A binder to this site on the Euteleosteomorpha dynein heavy chain tail domain-containing protein has a mixed surface to cover. Leucines, valines and phenylalanines lie along helices and a loop, interspersed with polar and charged side chains that are costly to bury without a partner.

Target sequence: MSKSVLFSIYQTLKKCFQILENNQKIWNSVLAECKPLMVSLGNLEEQLRAFQKVQIANTPLHTFPDLHQRLHFKLIQAVDIVLGKLTDKMCSLQSVRDAISNQVSGAFQLYEQNIGSLDLATCTHRSAVAPSIADMLEWLQDAERYYRQQFLRRKNLLLTLRADDLSLLQTAPKRWESLETPSGEESISGKPINGSQCYDGV

Starting design, an 85-residue minibinder: MSEQLKTLLRVIIRKEAPSDDLSFFYAYLGAIIKHYGLDPDLVEEFIDIAGLDRFEELAEDGKNDIFDLKKIDKVVEIFDKFVNR

Folding the sequences together gives this model.
């Protein structure tokens, strides 16, 4: 058994957890930027719904049909602008998902290339303060799955939204908020994710 | 004012449109004021009375404080009294 191989695996895992932690911060920052956009979307839906109930013939604006049409256009345009901003945020979330997926894939590739050099006892060894190599790989895989699924769910939600379908716009802010369910992220956040805490002799 | 006109006022006051909407906002309110037999230039007096003198900030993104629902209903009520004075 080469000490060089074990050291290389621990260093790769340490890098993976550092990259994961940094990307979790970016993911959460981008989601925080999405919250006011979702509030705006809900407000615009309310305005569009109220606007569509108005019969212009019953208002003084019936002699100004251009102003009525311009107000409708401005509301539609405002929805499209907010959806465009959310799509831009999805590009940032996609980059985070890809960065995490690439790092986790690299860690598993290094492990698989060296599995013949590592015995089961080494890979499953735990201490009171340190998880095993197998534990760390499982946590990285769980994290990769979480962000991949989160990205897909959020992308699919946004793809259903149209300025001319107010029922979907009406529920979108609450549906978006419900995707912040803590079950997956809490599971990951509740585990030690800093390899330096687990590997102090480097 | 009719409930449908109040609805349109709530919509126009609560908009999140770009800053070039200021001229549209003035034209919209001016048309309503003219309908009540008043001078459309009184829009500026209404804005002062309603506390909308920060209108350029209303045309910029993301000022939720300006679009508080309680404030919107008060502005509509002030406008109703203003055109019926």
């Amino acid at each position: 058994m080469s000490k060089s191989v074990l050291f290389s695996i621990y260093q790769t895992l340490k890098k993976c957890f550092q990259i994961l932690e940094n990307n979790q911060k970016i993911w959460n920052s981008v989601l925080a930027e999405c919250k006011p956009l979702m509030v705006s979307l809900g407000n615009l839906e309310e305005q569009l719904r109220a606007f569509q109930k108005v019969q212009i013939a019953n208002t003084p604006l019936h002699t100004f049909p251009d102003l009525h049409q311009r107000l409708h256009f401005k509301l539609i345009q405002a929805v499209d602008i907010v959806l465009g901003k959310l799509t831009d945020k999805m590009c940032s979330l996609q980059s985070v998902r890809d960065a995490i997926s690439n790092q986790v894939s690299g860690a598993f590739q290094l492990y698989e290339q060296n599995i013949g050099s590592l015995d089961l006892a080494t890979c499953t060894h735990r201490s009171a303060v340190a998880p095993s190599i197998a534990d760390m790989l499982e946590w990285l895989q769980d994290a990769e799955r979480y962000y991949r699924q989160q990205f897909l769910r959020r992308k699919n939600l946004l793809l259903t939204l149209r300025a001319d379908d107010l029922s979907l716009l009406q529920t979108a802010p609450k549906r978006w908020e419900s995707l912040e369910t803590p079950s997956g992220e809490e599971s990951i956040s509740g585990k030690p994710i800093n390899g330096s805490q687990c590997y102090d002799g480097v | 004012m009719s409930e449908q006109l109040k609805t349109l006022l709530r919509v126009i006051i609560r908009k999140e449109a770009p800053s070039d909407d200021l001229s549209f906002f003035y034209a919209y309110l001016g048309a309503i004021i003219k309908h009540y037999g008043l001078d459309p230039d009184l829009v500026e007096e209404f804005i002062d009375i309603a506390g909308l003198d920060r209108f350029e900030e209303l045309a910029e993104d993301g000022k939720n404080d300006i679009f508080d629902l309680k404030k919107i209903d008060k502005v509509v009520e002030i406008f109703d009294k203003f055109v019926n004075r």

All structures and binding outcomes here were computed, and none was checked by experiment.

## Trial 1: Position 28

Tyr28Lys was expected to reduce affinity sharply relative to the start. On binder helix 2, Tyr28 had rested against target Leu61, Leu67 and Leu71, and the lysine variant could not be placed reliably. Putting a charge among those leucines was the likely problem.

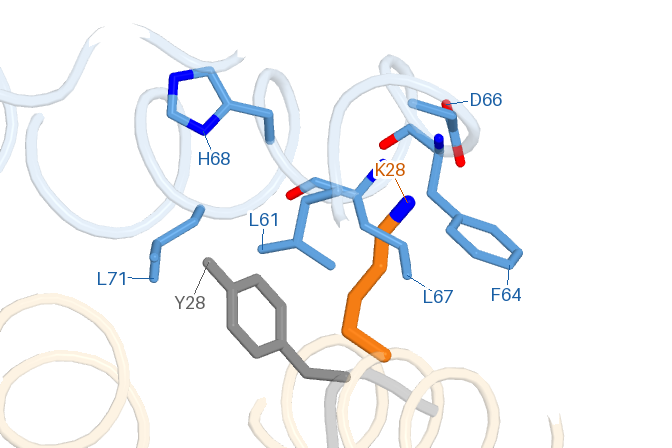
Tyr28Lys overlaid on the earlier pose, with the old side chain gray, the new one orange and target residues, including Leu61, Leu67 and Leu71, blue. Throughout, dashed lines are the polar contacts of just the one model drawn; the discussion ignores those that don't recur across predictions.

## Trial 2: Positions 14 and 21

Arg14Glu with Asp21Tyr was predicted to bind far more weakly than the start, with no dependable binding mode. Binder Arg14 had hydrogen-bonded to target Asn43, while loop residue Asp21 had formed a salt bridge with target Lys74. Either change could have been responsible.

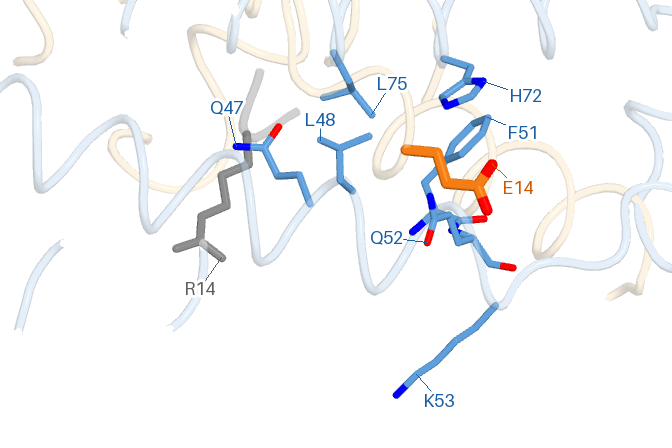
Arg14Glu overlaid on the earlier pose, with target Gln47, Phe51 and Leu75.

## Trial 3: Positions 4, 14, 24 and 28

Together, Gln4Lys, Arg14His, Phe24Glu and Tyr28Val greatly reduced expected affinity, so the start remained the best design so far. No convincing complex emerged. Binder Phe24 and Tyr28 had both covered target Leu67 and Leu71, making the loss of their rings a plausible cause.

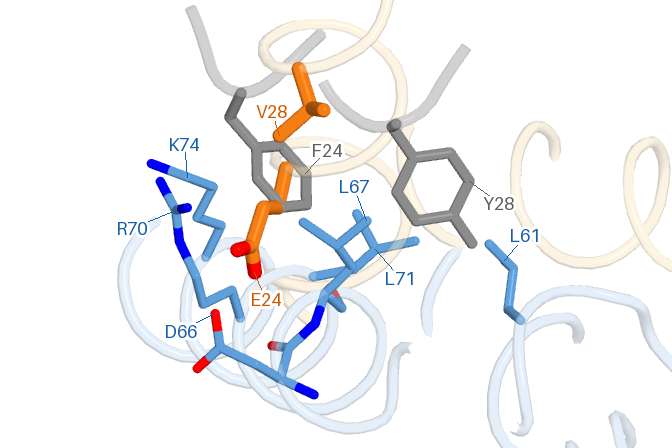
Phe24Glu and Tyr28Val overlaid on the earlier pose, with target Leu67, Arg70 and Leu71.

## Trial 4: Positions 14 and 62

Arg14Thr plus Gly62Tyr was expected to enhance affinity, and both were carried forward. On binder helix 1, Thr14 hydrogen-bonded to target Gln47, whereas arginine had bonded to Asn43. Tyr62, on helix 4, made no consistent contact at this stage.

The binder also shifted, and its Glu16 replaced Asp21 as the salt-bridge partner of target Lys74. The gain may have come from this repositioning as much as from either side chain.

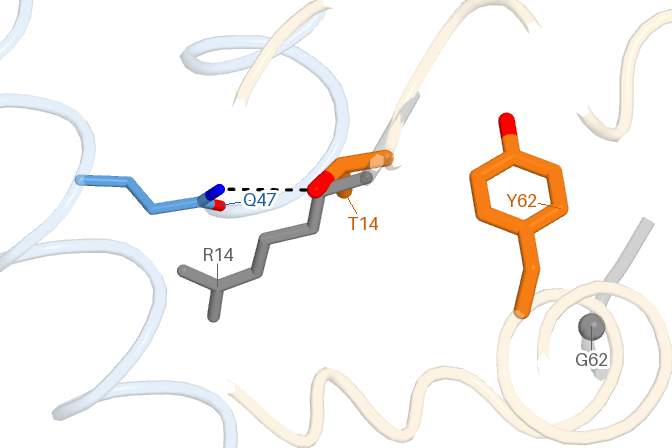
Arg14Thr and Gly62Tyr with target Gln47, the old binder overlaid on the new pose.

## Trial 5: Position 67

Phe67Val enhanced predicted affinity and was kept. This binder loop residue retained its backbone hydrogen bonds to target Ser40 and Asn43. Phenylalanine had touched target Leu44 and Ala78, while valine nestled against Ser40, Asn43 and Leu44. The smaller side chain probably let the loop fit that helix more closely.

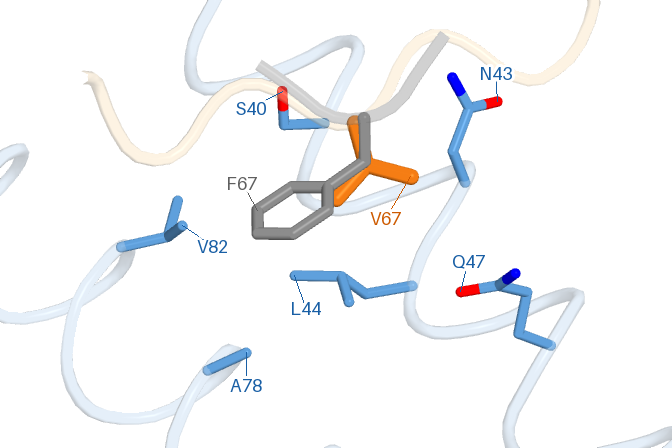
Phe67Val with target Ser40, Asn43, Leu44 and Ala78.

## Trial 6: Positions 12, 24, 31 and 68

A large drop in expected affinity followed Ile12Met, Phe24Tyr, Ala31Leu and Asp68Glu. Binder Ile12 had only grazed target Leu61 and Leu71, as Asp68 had target Asn43, while Phe24 and Ala31 had met target Arg70 and Phe64. The variant had no reliable placement. Added bulk may have crowded the interface, but the contacts identified no culprit.

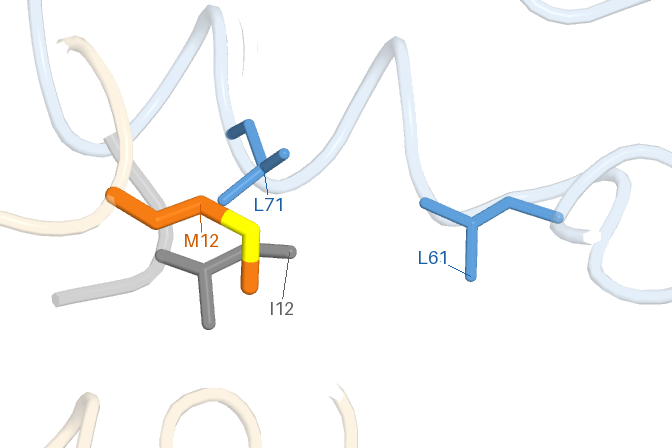
Ile12Met with target Leu61 and Leu71.

## Trial 7: Positions 11 and 28

Val11Tyr and Tyr28Val were expected to reduce affinity severely. Binder Tyr11 touched the same target residues as valine had (Phe51, Leu71 and Leu75), while Val28 kept target Leu61 and Phe64 but lost Leu67. A bulky ring with a hydroxyl may have suited that oily patch poorly, though shortening position 28 could also have contributed.

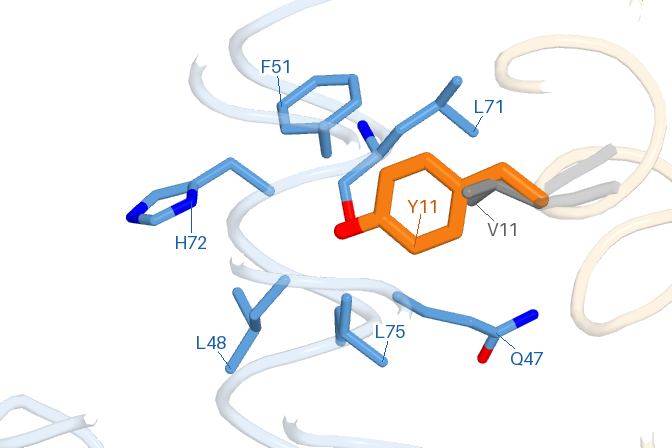
Val11Tyr with target Phe51, Leu71 and Leu75.

## Trial 8: Positions 4, 8, 12 and 28

Gln4His, Leu8Ile, Ile12Val and Tyr28Val left predicted affinity about level and were not kept. Binder position 4 traded a hydrogen bond to the backbone of target Gln55 for contact with Val54. Ile8 also reached target Val54, Val12 settled against target Leu71, and positions 8 and 28 both lost target Leu67. Tolerance of Val28 here pointed toward Tyr11 as the problem in trial 7, unless the accompanying changes compensated.

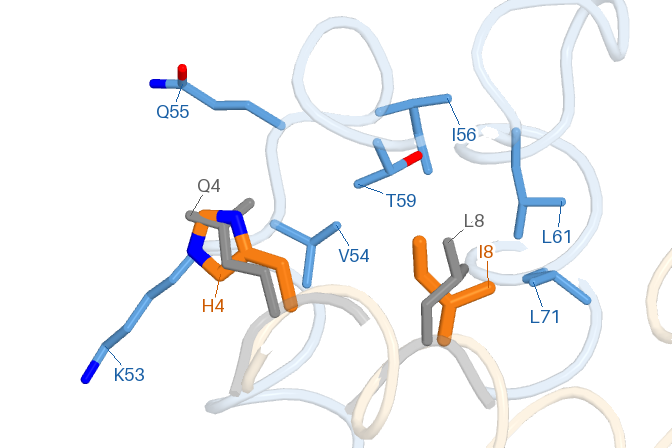
Leu8Ile and Gln4His with target Val54, Gln55, Ile56 and Leu61.

## Trial 9: Positions 8, 10, 65 and 66

With Leu8Val, Arg10Tyr, Asp65Phe and Ile66Pro, modelled affinity fell steeply and the bound arrangement became uncertain. Binder Leu8 had lain against target Ile56, Thr59, Leu61 and Leu67, while Arg10 had scarcely reached the target. In the binder loop, Asp65 had paired with target Lys85 and Ile66 had touched target Pro36. Poorer packing or a loop distorted by proline could each explain the loss.

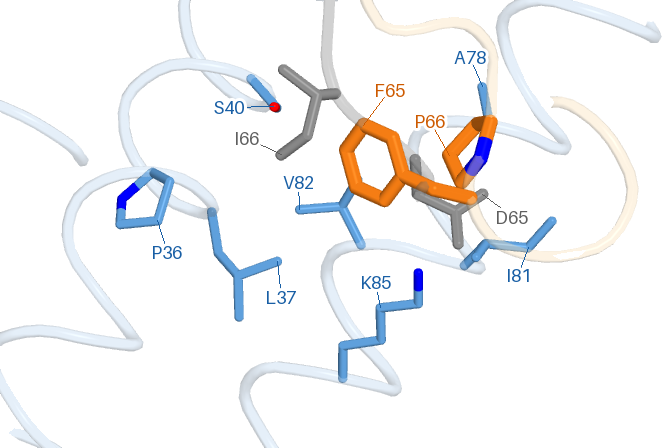
Asp65Phe and Ile66Pro with target Pro36, Ile81 and Lys85.

## Trial 10: Positions 15, 19, 35 and 65

Lys15Val, Ser19Asp, His35Tyr and Asp65Gly were expected to enhance affinity, and all four entered the best design so far. Binder Val15 kept a backbone hydrogen bond to target Lys74 and added contact with Leu75. Asp19 formed a salt bridge with that lysine, where serine had made no lasting contact. Removing a positive charge and adding a negative one there probably helped.

Binder Tyr35 sat on target Pro60, as histidine had. Gly65 gave up target Ile81 and the Lys85 salt bridge but made a backbone hydrogen bond to Ser40, perhaps through glycine's flexibility. No single change could be credited.

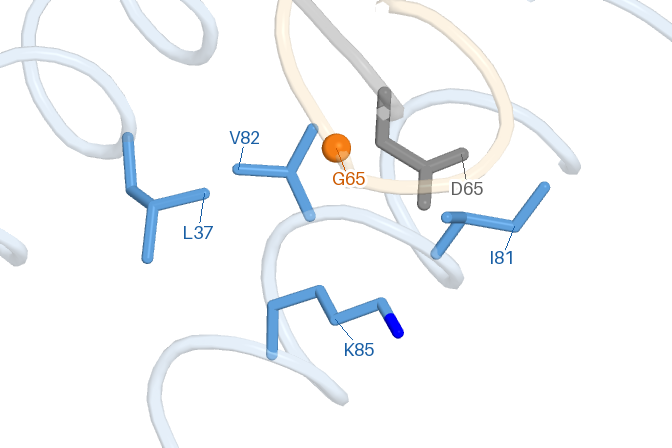
Asp65Gly with target Leu37, Ile81 and Lys85.

## Trial 11: Positions 7, 19, 35 and 56

Thr7Ile, Asp19Glu, Tyr35His and Glu56Asp made little difference to expected affinity and were set aside. Binder Ile7 still met target Ala50 and Val54, Glu19 still paired with target Lys74, and His35 stayed on target Pro60. Position 56 remained without a stable contact. Binder Arg10 gained a salt bridge to target Glu46 as binder Glu16 lost its bridge to Lys74, possibly an even trade.

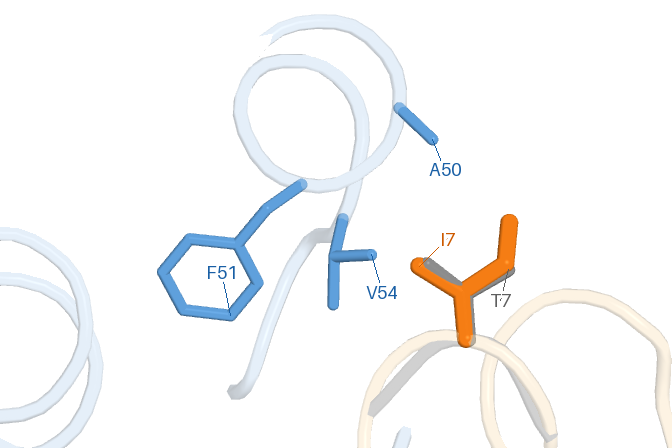
Thr7Ile with target Ala50, Phe51 and Val54.

## Trial 12: Positions 11, 16, 28 and 66

Val11Phe, Glu16Gln, Tyr28Arg and Ile66Ser were predicted to reduce affinity greatly. Binder Gln16 lost the salt bridges to target Arg70 and Lys74, and Ser66 lost the packing against target Pro36 and Leu37. Arg28 brought charge to target Leu61, Phe64 and Leu67 and lacked tyrosine's hydrogen bond to Arg70. Binder Phe11 reached further, to target Gln47 and Ala50, but its wider contact did not rescue the combination.

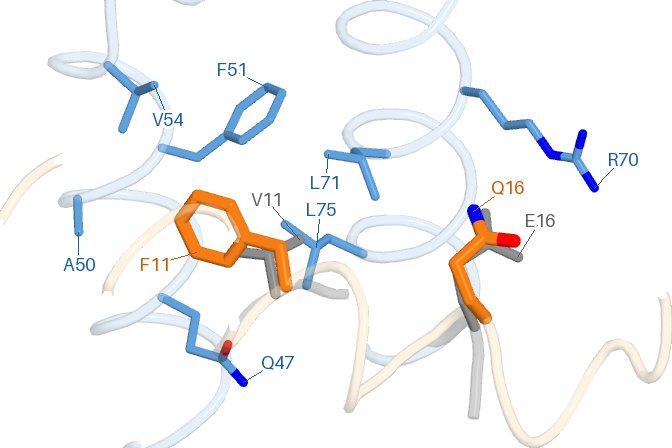
Val11Phe and Glu16Gln with target Phe51, Arg70, Leu71 and Leu75.

## Trial 13: Positions 4 and 24

Gln4Glu with Phe24Tyr was expected to leave affinity essentially unchanged, and neither was adopted. Binder Glu4 preserved the hydrogen bond to the backbone of target Gln55, and Tyr24 leaned on target Arg70 as phenylalanine had. That made Phe24Tyr a less likely cause of the loss in trial 6.

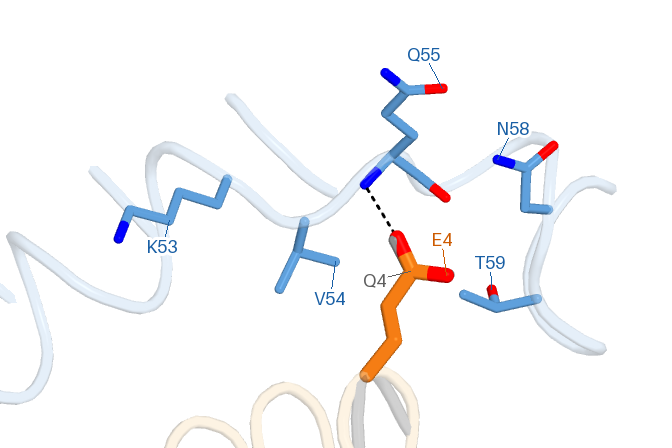
Gln4Glu with target Val54, Gln55 and Thr59.

## Trial 14: Position 31

Ala31Tyr had no appreciable effect on predicted affinity, so alanine stayed. Both side chains contacted target Phe64 from binder helix 2. There was apparently room for a ring, but little to gain from one.

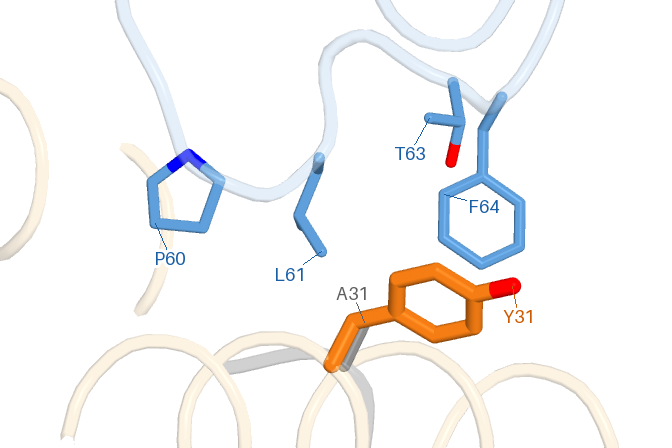
Ala31Tyr with target Pro60, Leu61 and Phe64.

## Trial 15: Positions 7 and 35

After Thr7Ile and Tyr35Met, expected affinity held steady, and the best design so far stood. Binder Ile7 kept threonine's contacts with target Ala50 and Val54, and Met35 covered target Pro60. Since histidine had also served there, Tyr35 probably contributed little to the gain in trial 10.

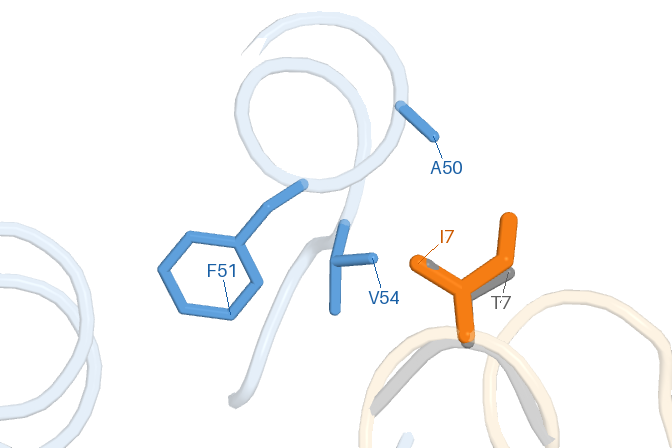
Thr7Ile beside target Ala50, Phe51 and Val54.

## Trial 16: Position 69

Leu69Phe was predicted to be roughly neutral for affinity and was not retained. On binder helix 5, the ring kept leucine's contacts with target Asn43 and Gln47 and added Glu46, which also paired with binder Arg10. These polar neighbours may have offered a larger hydrophobic group little reward.

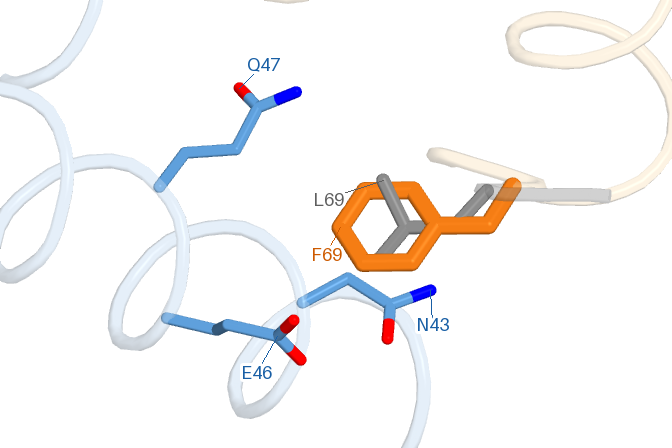
Leu69Phe with target Asn43, Glu46 and Gln47.

## The overall best design

The trial 10 design ranked highest, with far greater predicted affinity than the start. It carried Arg14Thr, Lys15Val, Ser19Asp, His35Tyr, Gly62Tyr, Asp65Gly and Phe67Val. In this complex, binder Tyr62 did reach the target, at Ala78 and Ile81.

Final sequence: MSEQLKTLLRVIITVEAPDDDLSFFYAYLGAIIKYYGLDPDLVEEFIDIAGLDRFEELAEDYKNGIVDLKKIDKVVEIFDKFVNR

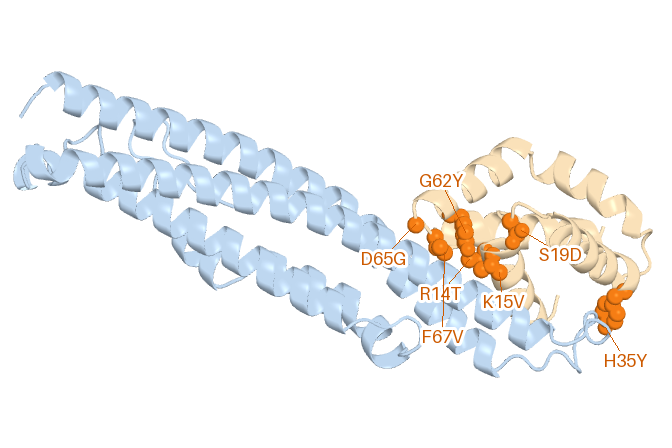
The whole final complex, with the target pale blue, the binder pale orange and side chains that differ from the start as orange spheres.

## What this target wants

The predictions favored a hydrophobic centre, with binder Leu8, Val11, Ile12, Val15 and Tyr28 covering target Phe51, Leu61, Phe64, Leu67, Leu71 and Leu75. Beside it, they favored acidic binder residues at 16 and 19 facing the target's Arg70 and Lys74 patch, and Thr14 bonding to target Gln47. In the binder loop, Gly65 and Val67 supplied backbone hydrogen bonds around target Ser40 and Asn43, with valine preferred over phenylalanine and Ile66 adding hydrophobic contact. Binder positions 4, 7, 31, 35 and 69 tolerated some variation.

The clearest thing to avoid was positive charge at binder position 28. Aromatics at 11, a neutral residue at 16, and proline or serine at 66 also looked unfavorable, though each was tried only alongside other changes.